Antibody Fv edits against the Mini-circle protein from Kribbella

Target, Mini-circle protein from Kribbella (possibly one domain of it): MTFSRERPPFVADERTQLVGWLNQQRALVRFKCEGLAAEDERRVVLPTSPLMTMSGLVYHLRWVEHCWFEVLFLNGSAAANPQFDESLPEDADMMAPDVPLKQLLDEFEAQCERSNEIIAAHSLDETGTHPEFRSAQATLRWMILHMIEETARHVGHLDTIRELLDGEKGYY
Starting binder, an antibody Fv with heavy chain (H:) and light chain (L:), each numbered straight along its own sequence: VH: QVQLQQSGPELVRPGASVKISCKASGYTFTDLGMNWVKQRPGQGLEWIGWINPKYDETKYNEKFKGKATLTVDKSSSTAFMQLSSLTSEDSAVYFCATSPLNALAYWGQGTTVTVSS VL: DIVMTQAAFSNPVTLGTSASISCRSSKSYVSRHEDWNGYWYLQRPGQSPQLLIYRVSERASGVPDRFSGSGSGTDFALRISRVEAEDVGVYYCGQHRYFRTTFGTGTKLELK

The predicted pose of the binder on its target:
Amino acid sequence: MTFSRERPPFVADERTQLVGWLNQQRALVRFKCEGLAAEDERRVVLPTSPLMTMSGLVYHLRWVEHCWFEVLFLNGSAAANPQFDESLPEDADMMAPDVPLKQLLDEFEAQCERSNEIIAAHSLDETGTHPEFRSAQATLRWMILHMIEETARHVGHLDTIRELLDGEKGYY
Amino acid sequence: QVQLQQSGPELVRPGASVKISCKASGYTFTDLGMNWVKQRPGQGLEWIGWINPKYDETKYNEKFKGKATLTVDKSSSTAFMQLSSLTSEDSAVYFCATSPLNALAYWGQGTTVTVSS
Amino acid sequence: DIVMTQAAFSNPVTLGTSASISCRSSKSYVSRHEDWNGYWYLQRPGQSPQLLIYRVSERASGVPDRFSGSGSGTDFALRISRVEAEDVGVYYCGQHRYFRTTFGTGTKLELK
């Protein structure tokens, strides 16, 4: 299932606008990866930030989505999420496995679909339920806004890395 | 009112195992993680590990991997810690503790384990 | 691993005077999901630990206002104004990150 790159309506209720903006940013993640050569998916082009690769960013965004909507909001299992494994480096969720970028994109979008099911089932005024983290005290509204901000910032990184890799420009 | 009631003192022999319990009341058992803490006589507090009772997920202090095993029984709102291959170094008071946001506001009364040959 | 270090003893104190207990963490961790949370616990003789301070400076419910916490980075302090006899015991600082709880080594407060 693909997300639409269209912006939400200029006039709509708050939920429609928030979810619309988040889905639009999610769609840009796949859009920026389309047409990329396989040898470039994991290529380091920022020498002082070697984990910031096209694959690394897609992998990271999956786990940020999972963290906010499944772990913090629902008190769901943290076991699969490298952000919560203190035996790993702090940036372990940027250390994408050596698999095709298409697989990472599919896994990211599957997580986004689960996130949307959670969002649709709850009030924007509900807070998270995880007992161990102060961040879980945030409202669902705040978590959606943060995920919009997080995704947009990393789409900007994807833009820059993609241009350095093969000259592809544009962010629509 | 949140209460954590621990099982009574244990006198055990070296090489044996012991399982101590912590019965929770006054809150929804699956909403808070349960921590276990060791204190040897005259010494400080040492974190053993944590269990999320909703999913049976555990985290251990590396020092206690293979020594301590944390489990829960949701139906009785009870957390358990099993200590295996006991030595004199395991003689201590053991606490369970919990709270929202890991502030550890609620502590059990402690269970004394004495390992004696 | 985070190591939290305290002096084993405070200077002995006279009733009604102030005391200060310091704690140093080997690393200040702020995860993306919580700020570093400094905790203070008091363990009176023969009792379970009692939470005094969380989030560096917030008093737990029922804790008198003569207890205050402060700090930043790797250095944290508990101040007790007007020390009373019931304040005698061992004070532990603490930190929580990624489900792990770390305790300081403990500082014993004694009366002169």
Structures and outcomes here are both computed: the verdicts come from predicted interface scores, not from measured affinities.

1. The first step tries H:E57I on the starting binder, which is the running best for now. Position 57 lies in CDR-H2, and the edit swaps a negatively charged side chain for a greasy, branched one. The model does not settle on a way for the starting binder to dock, so the contacts of E57 cannot be stated. Is the H:E57I variant predicted to be worse at binding than the running best?
Result: Yes, worse. The new pose is just as unsettled, so no contact explains the drop. Losing a charged, polar side chain may be part of it, but that is only an inference. The running best stays as it was.

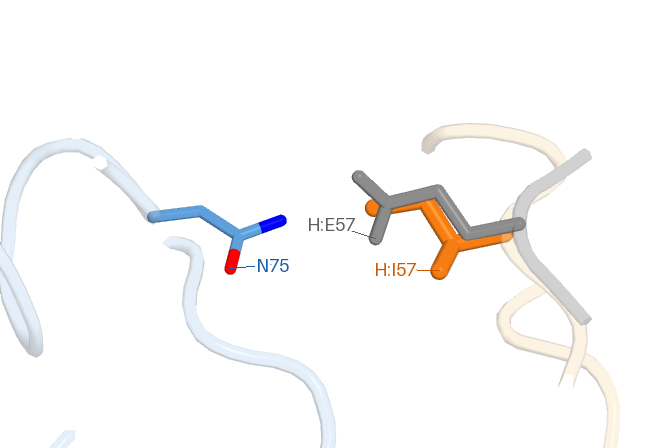
Close-up of H:E57I with the target's N75, the old binder laid onto the new pose; the old side chain is gray, the new one orange and the target's residues blue. Each close-up shows one of several predicted models, with close polar atoms joined by dashes; the text counts only contacts that most of the models share.

2. The next step tries H:G33Y, in CDR-H1. Glycine has no side chain beyond a hydrogen, while tyrosine brings a large aromatic ring. The docking is still unsettled, so what G33 touches is unknown. Describe how the H:G33Y variant is predicted to bind the target compared with the running best.
Result: It is predicted to bind more weakly than the reference. The pose remains uncertain, so the contacts cannot say why. One possible reason is size, since a bulky ring needs room that glycine does not. The edit is not carried forward.

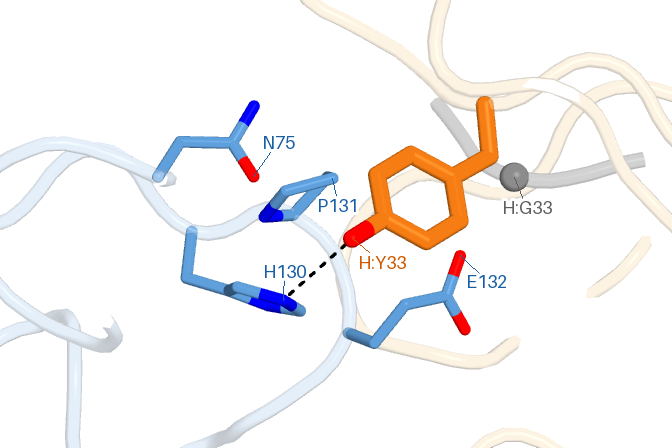
Close-up of H:G33Y with the target's N75, H130, P131 and E132.

3. This step tries H:N52K, in CDR-H2. A short, neutral, polar side chain becomes a long, positively charged one. N52 has no dependable contacts to report, because the pose of the running best is not trustworthy. If the H:N52K variant were made, would it be expected to lose grip on the target?
Result: No, its predicted grip would tighten, and by a large margin. K52 is now modelled with a hydrogen bond to the target's N75. Lysine's greater length probably helps it reach that polar partner. H:N52K is carried forward, and this variant is the new running best.

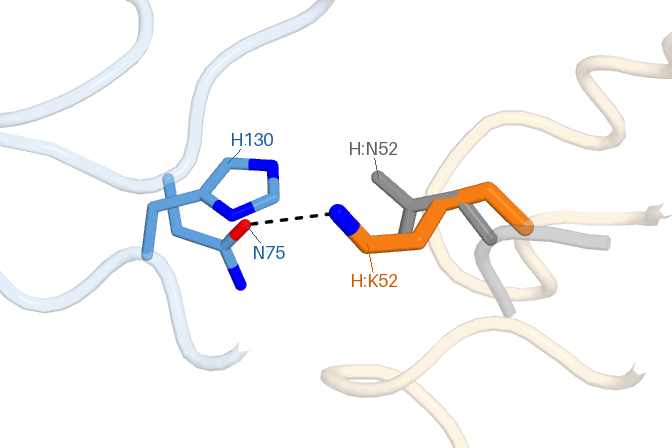
Close-up of H:N52K with the target's N75 and H130.

4. Two edits come together here, H:L32Y + H:L101N. In the running best, L32 in CDR-H1 packs against the target's P131 and E132. L101 in CDR-H3 pairs with P131 through a hydrogen bond between the two backbones. Would H:L32Y + H:L101N be predicted to hurt how this binder sticks to the target?
Result: Yes, it's predicted to hurt. Y32 still packs against P131 but no longer against E132, while N101 keeps the backbone bond. Tyrosine's larger, more polar side chain may suit the spot less well than leucine, though the pair does not show which edit is to blame. The running best is unchanged.

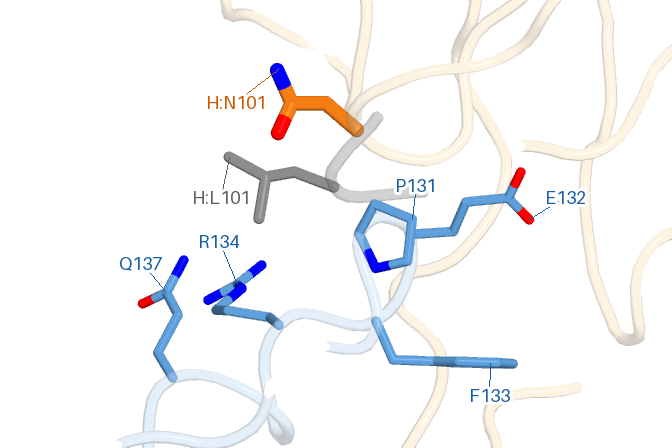
Close-up of H:L101N with the target's P131, E132, F133, R134 and Q137.

5. This step tries L:Y29H + L:Y98N. In the running best, Y29 in CDR-L1 rests against the target's E90, and Y98 in CDR-L3 packs against F84 and F133. Is the L:Y29H + L:Y98N variant predicted to be worse at binding than the running best?
Result: No, they're predicted to be comparable. H29 makes no lasting contact with the target, and N98 keeps F84 but gives up F133, as might be expected of a smaller, non-aromatic side chain. Either these contacts count for little in the prediction or the two edits offset each other. Neither is carried forward.

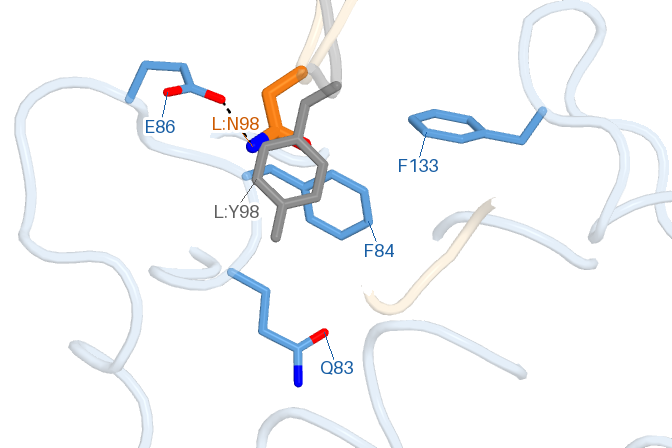
Close-up of L:Y98N with the target's Q83, F84, E86 and F133.

6. The step now is H:L101I + L:R55K. L101 makes its backbone bond with the target's P131. R55, in CDR-L2, packs against the target's R134 even though both carry a positive charge. Describe how the H:L101I + L:R55K variant is predicted to bind the target compared with the running best.
Result: It is predicted to bind more weakly than the reference. I101 keeps the backbone bond, but K55 only grazes R134 and Q137. Elsewhere, H:L32 loses E132, and L:E34 loses its hydrogen bond to the backbone of R134. The weaker hold around R134 fits the result, though the two edits cannot be separated. The running best stays.

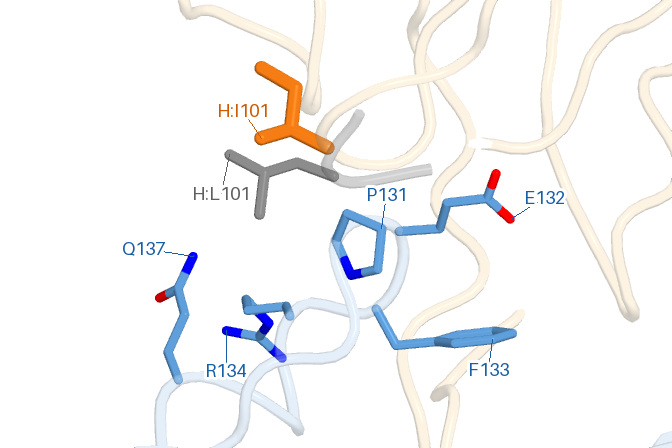
Close-up of H:L101I with the target's P131, E132, F133, R134 and Q137.

7. This step joins H:Y55P + L:R32S. In CDR-H2, Y55 packs against the target's G76 and S77. In CDR-L1, R32 forms a salt bridge with the target's D93. If the H:Y55P + L:R32S variant were made, would it be expected to lose grip on the target?
Result: Yes, its predicted grip would loosen, and by a lot. P55 still touches G76 and S77, but S32 holds nothing steadily. H:K54 also loses its hydrogen bonds to the backbones of L74 and N75, while H:N102 gains packing on F133. Serine has no charge to pair with D93, which probably matters, but the share of each edit is unknown. Both are dropped.

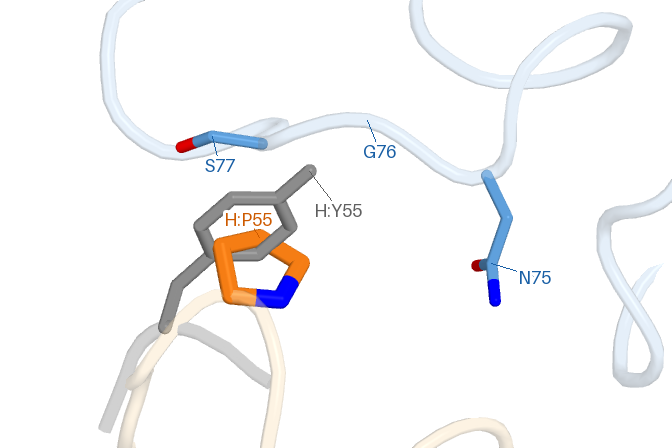
Close-up of H:Y55P with the target's N75, G76 and S77.

8. H:L32I comes alone. L32, in CDR-H1, packs against the target's P131 and E132 in the running best. Would H:L32I be predicted to hurt how this binder sticks to the target?
Result: No, likely no real effect. I32 keeps P131 and lets go of E132. Isoleucine is about as large and as greasy as leucine, which may be why the prediction hardly moves. The running best keeps its leucine.

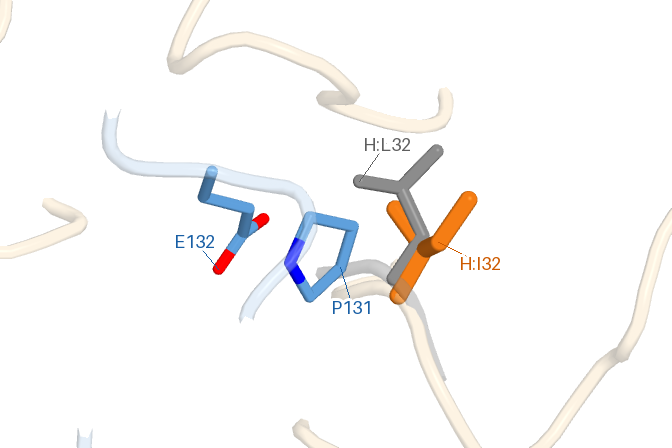
Close-up of H:L32I with the target's P131 and E132.

9. This step pairs H:L101N + L:H33F. L101 holds the target's P131 backbone to backbone. H33, in CDR-L1, packs against C67 and W68, and its own backbone makes a hydrogen bond to S135. I would be grateful to learn whether the H:L101N + L:H33F variant is expected to keep, gain or lose binding to the target.
Result: Likely to gain binding. N101 keeps its backbone bond, and F33 packs against C67 alone, so the contacts listed are fewer and do not explain the gain. Phenylalanine's greasier ring may suit the place beside C67, but the pair leaves the credit open. Both edits are carried forward in the new running best.

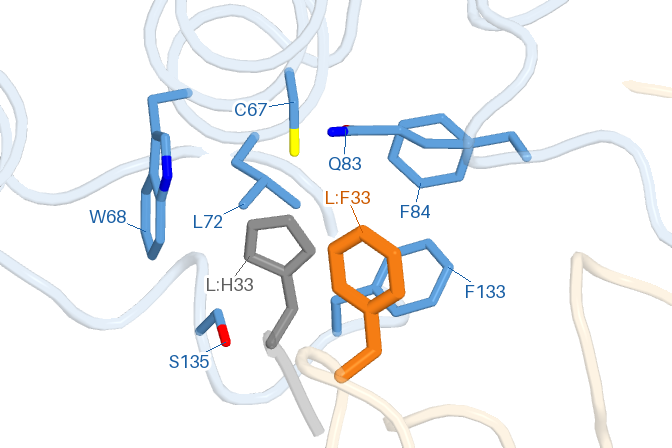
Close-up of L:H33F with the target's C67, W68, L72, Q83, F84, F133 and S135.

10. Now L:R55V is tried alone. R55, in CDR-L2, still packs against the target's R134 despite the matching charges. Is the L:R55V variant predicted to be worse at binding than the running best?
Result: Yes, far worse. V55 hardly reaches R134. L:E34 loses its packing there, L:E58 loses its salt bridge with R134, and H:L32 loses E132. One gain, a hydrogen bond from H:N102 to the backbone of E132, does not make up for this. Valine is smaller and uncharged, so it probably cannot fill arginine's place. The running best is unchanged.

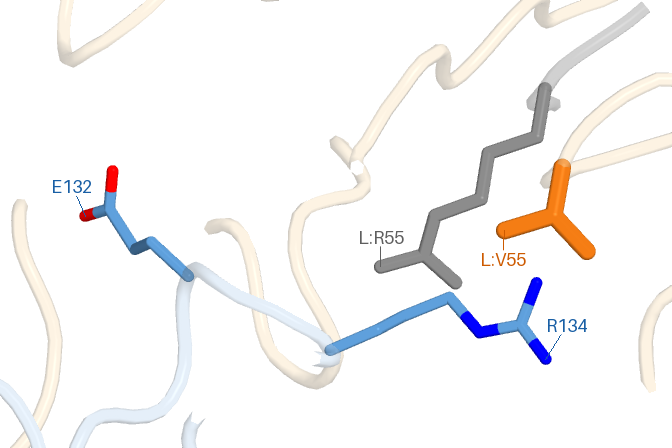
Close-up of L:R55V with the target's E132 and R134.

11. This step tries L:S31A + L:R55K. S31, in CDR-L1, has no lasting contact with the target, while R55 packs against R134. Describe how the L:S31A + L:R55K variant is predicted to bind the target compared with the running best.
Result: It is predicted to bind more weakly than the reference. A31 touches nothing steadily, as before, and K55 still packs against R134, so the contacts do not account for the drop. Lysine keeps the positive charge but is slimmer than arginine, which may matter. Neither edit is kept.

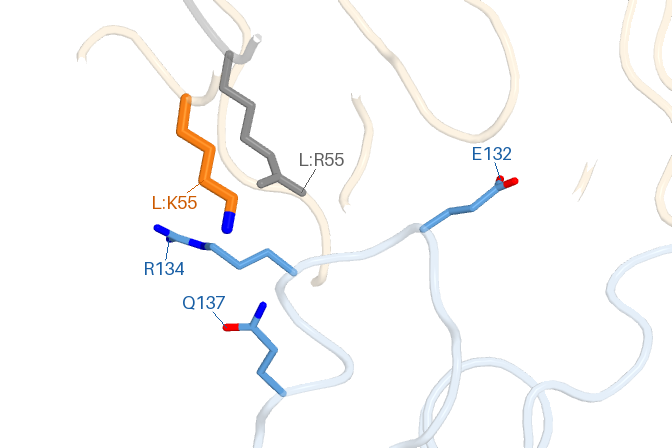
Close-up of L:R55K with the target's E132, R134 and Q137.

12. The pair here is H:L32Y + L:N37V. L32 packs against the target's P131 and E132, and N37, in CDR-L1, has no lasting contact. If the H:L32Y + L:N37V variant were made, would it be expected to lose grip on the target?
Result: Yes, its predicted grip would loosen. Y32 keeps P131 and loses E132, and V37 touches nothing steadily. Isoleucine at position 32 also lost E132 without a real penalty, so that loss alone is a poor explanation. Tyrosine's size or polarity may count against it, though N37V could contribute. The running best stays.

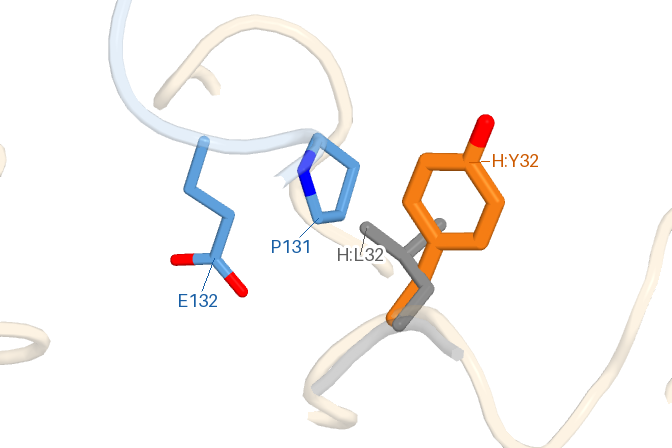
Close-up of H:L32Y with the target's P131 and E132.

13. L:R55L is tried alone, with R55 again packing against the target's R134 in the running best. Would L:R55L be predicted to hurt how this binder sticks to the target?
Result: Yes, it's predicted to hurt badly. L55 still packs against R134, but H:L32, H:S99 and H:N102 all lose their contacts with E132. H:W50 and L:F99 gain packing on E132, and L:D35 gains packing on F133. Greasy contact with R134 is evidently not enough in the model; arginine's polar, charged character may be what is missed. The edit is not carried forward.

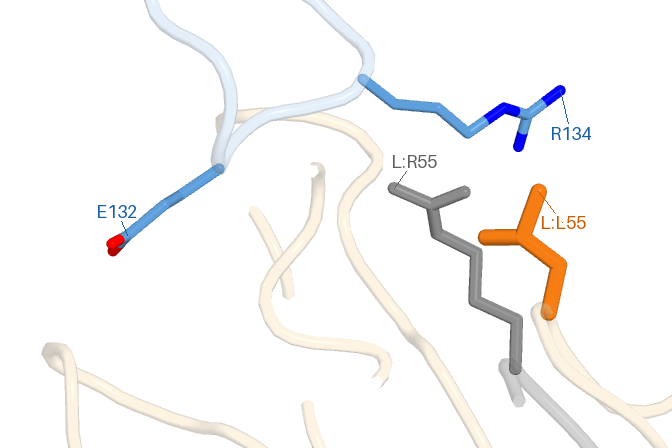
Close-up of L:R55L with the target's E132 and R134.

14. This step tries H:D31T + H:E57D. D31, in CDR-H1, makes a hydrogen bond to the target's N75 through its own backbone. E57, in CDR-H2, bonds to S77 and to the backbones of A78 and A79, and packs on S77 and A79. I would be grateful to learn whether the H:D31T + H:E57D variant is expected to keep, gain or lose binding to the target.
Result: Likely to keep it. T31 retains the backbone bond, and D57 retains only the bond to S77. H:L32 loses E132 and L:W36 loses F133. Aspartate is shorter than glutamate but has the same charge, which may be why the prediction holds. The running best is unchanged.

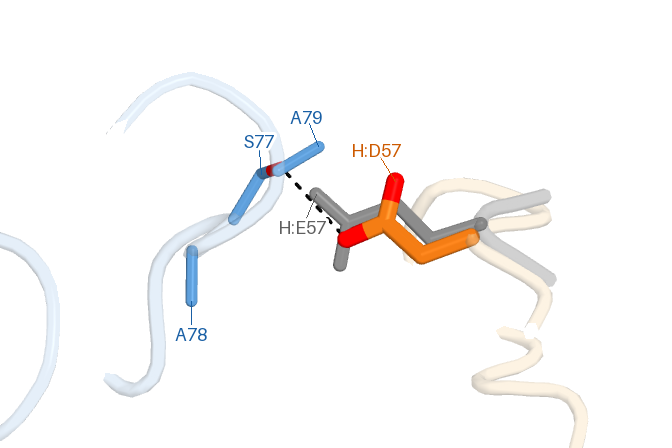
Close-up of H:E57D with the target's S77, A78 and A79.

15. This step joins H:E57L + L:F33I. E57 has the bonds and packing at S77, A78 and A79 just described, and F33 packs against C67. Is the H:E57L + L:F33I variant predicted to be worse at binding than the running best?
Result: Yes, far worse. The model no longer settles on a pose, so the new contacts cannot be read. Leucine cannot replace glutamate's hydrogen bonds, and isoleucine lacks an aromatic ring; either change could contribute, and the pair does not separate them. Both are dropped.

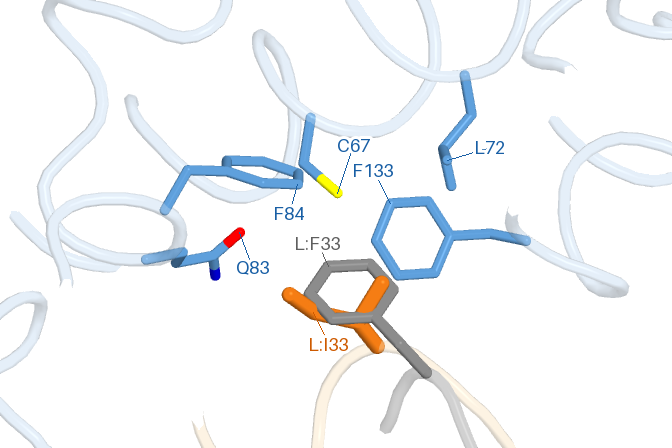
Close-up of L:F33I with the target's C67, L72, Q83, F84 and F133.

The overall best is therefore the variant from step 9, which carries H:N52K, H:L101N and L:H33F. It is predicted to bind far better than the starting binder, with moderate confidence in its modelled interface.
Final binder, heavy and light chains: VH: QVQLQQSGPELVRPGASVKISCKASGYTFTDLGMNWVKQRPGQGLEWIGWIKPKYDETKYNEKFKGKATLTVDKSSSTAFMQLSSLTSEDSAVYFCATSPNNALAYWGQGTTVTVSS VL: DIVMTQAAFSNPVTLGTSASISCRSSKSYVSRFEDWNGYWYLQRPGQSPQLLIYRVSERASGVPDRFSGSGSGTDFALRISRVEAEDVGVYYCGQHRYFRTTFGTGTKLELK

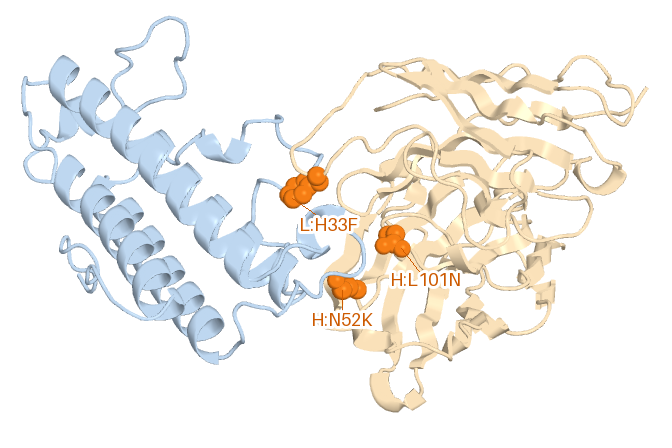
The whole final complex, target pale blue and binder pale orange, with the side chains that differ from the start as orange spheres.

What does this target want from a binder? On the heavy chain, the predictions favor a long, polar lysine at H:52 to meet N75, the clearest single gain. At H:57 they favor an acidic side chain facing S77 to A79: isoleucine scores worse, leucine fails in a pair, and aspartate seems tolerable. H:32 favors a mid-sized greasy residue against P131, with tyrosine doing worse in both pairs that include it. H:101 works through its backbone, so its side chain looks less critical, and asparagine is acceptable in the best design.

On the light chain, arginine at L:55 is the firmest preference. Valine and leucine are each far worse alone, and lysine is worse in both of its pairs, so the like charge of R134 is no reason to remove it. An aromatic ring at L:33 beside C67 looks favorable, though it was only tested alongside other edits. The modelled salt bridges are also worth keeping: L:R32 with D93, L:E58 with R134, and H:K59 and L:R100 with E86. The last two were never varied. What to avoid, on these predictions, is greasy replacements at H:57 and L:55, bulk at H:33, and giving up the charge at L:32, where the evidence comes from a pair.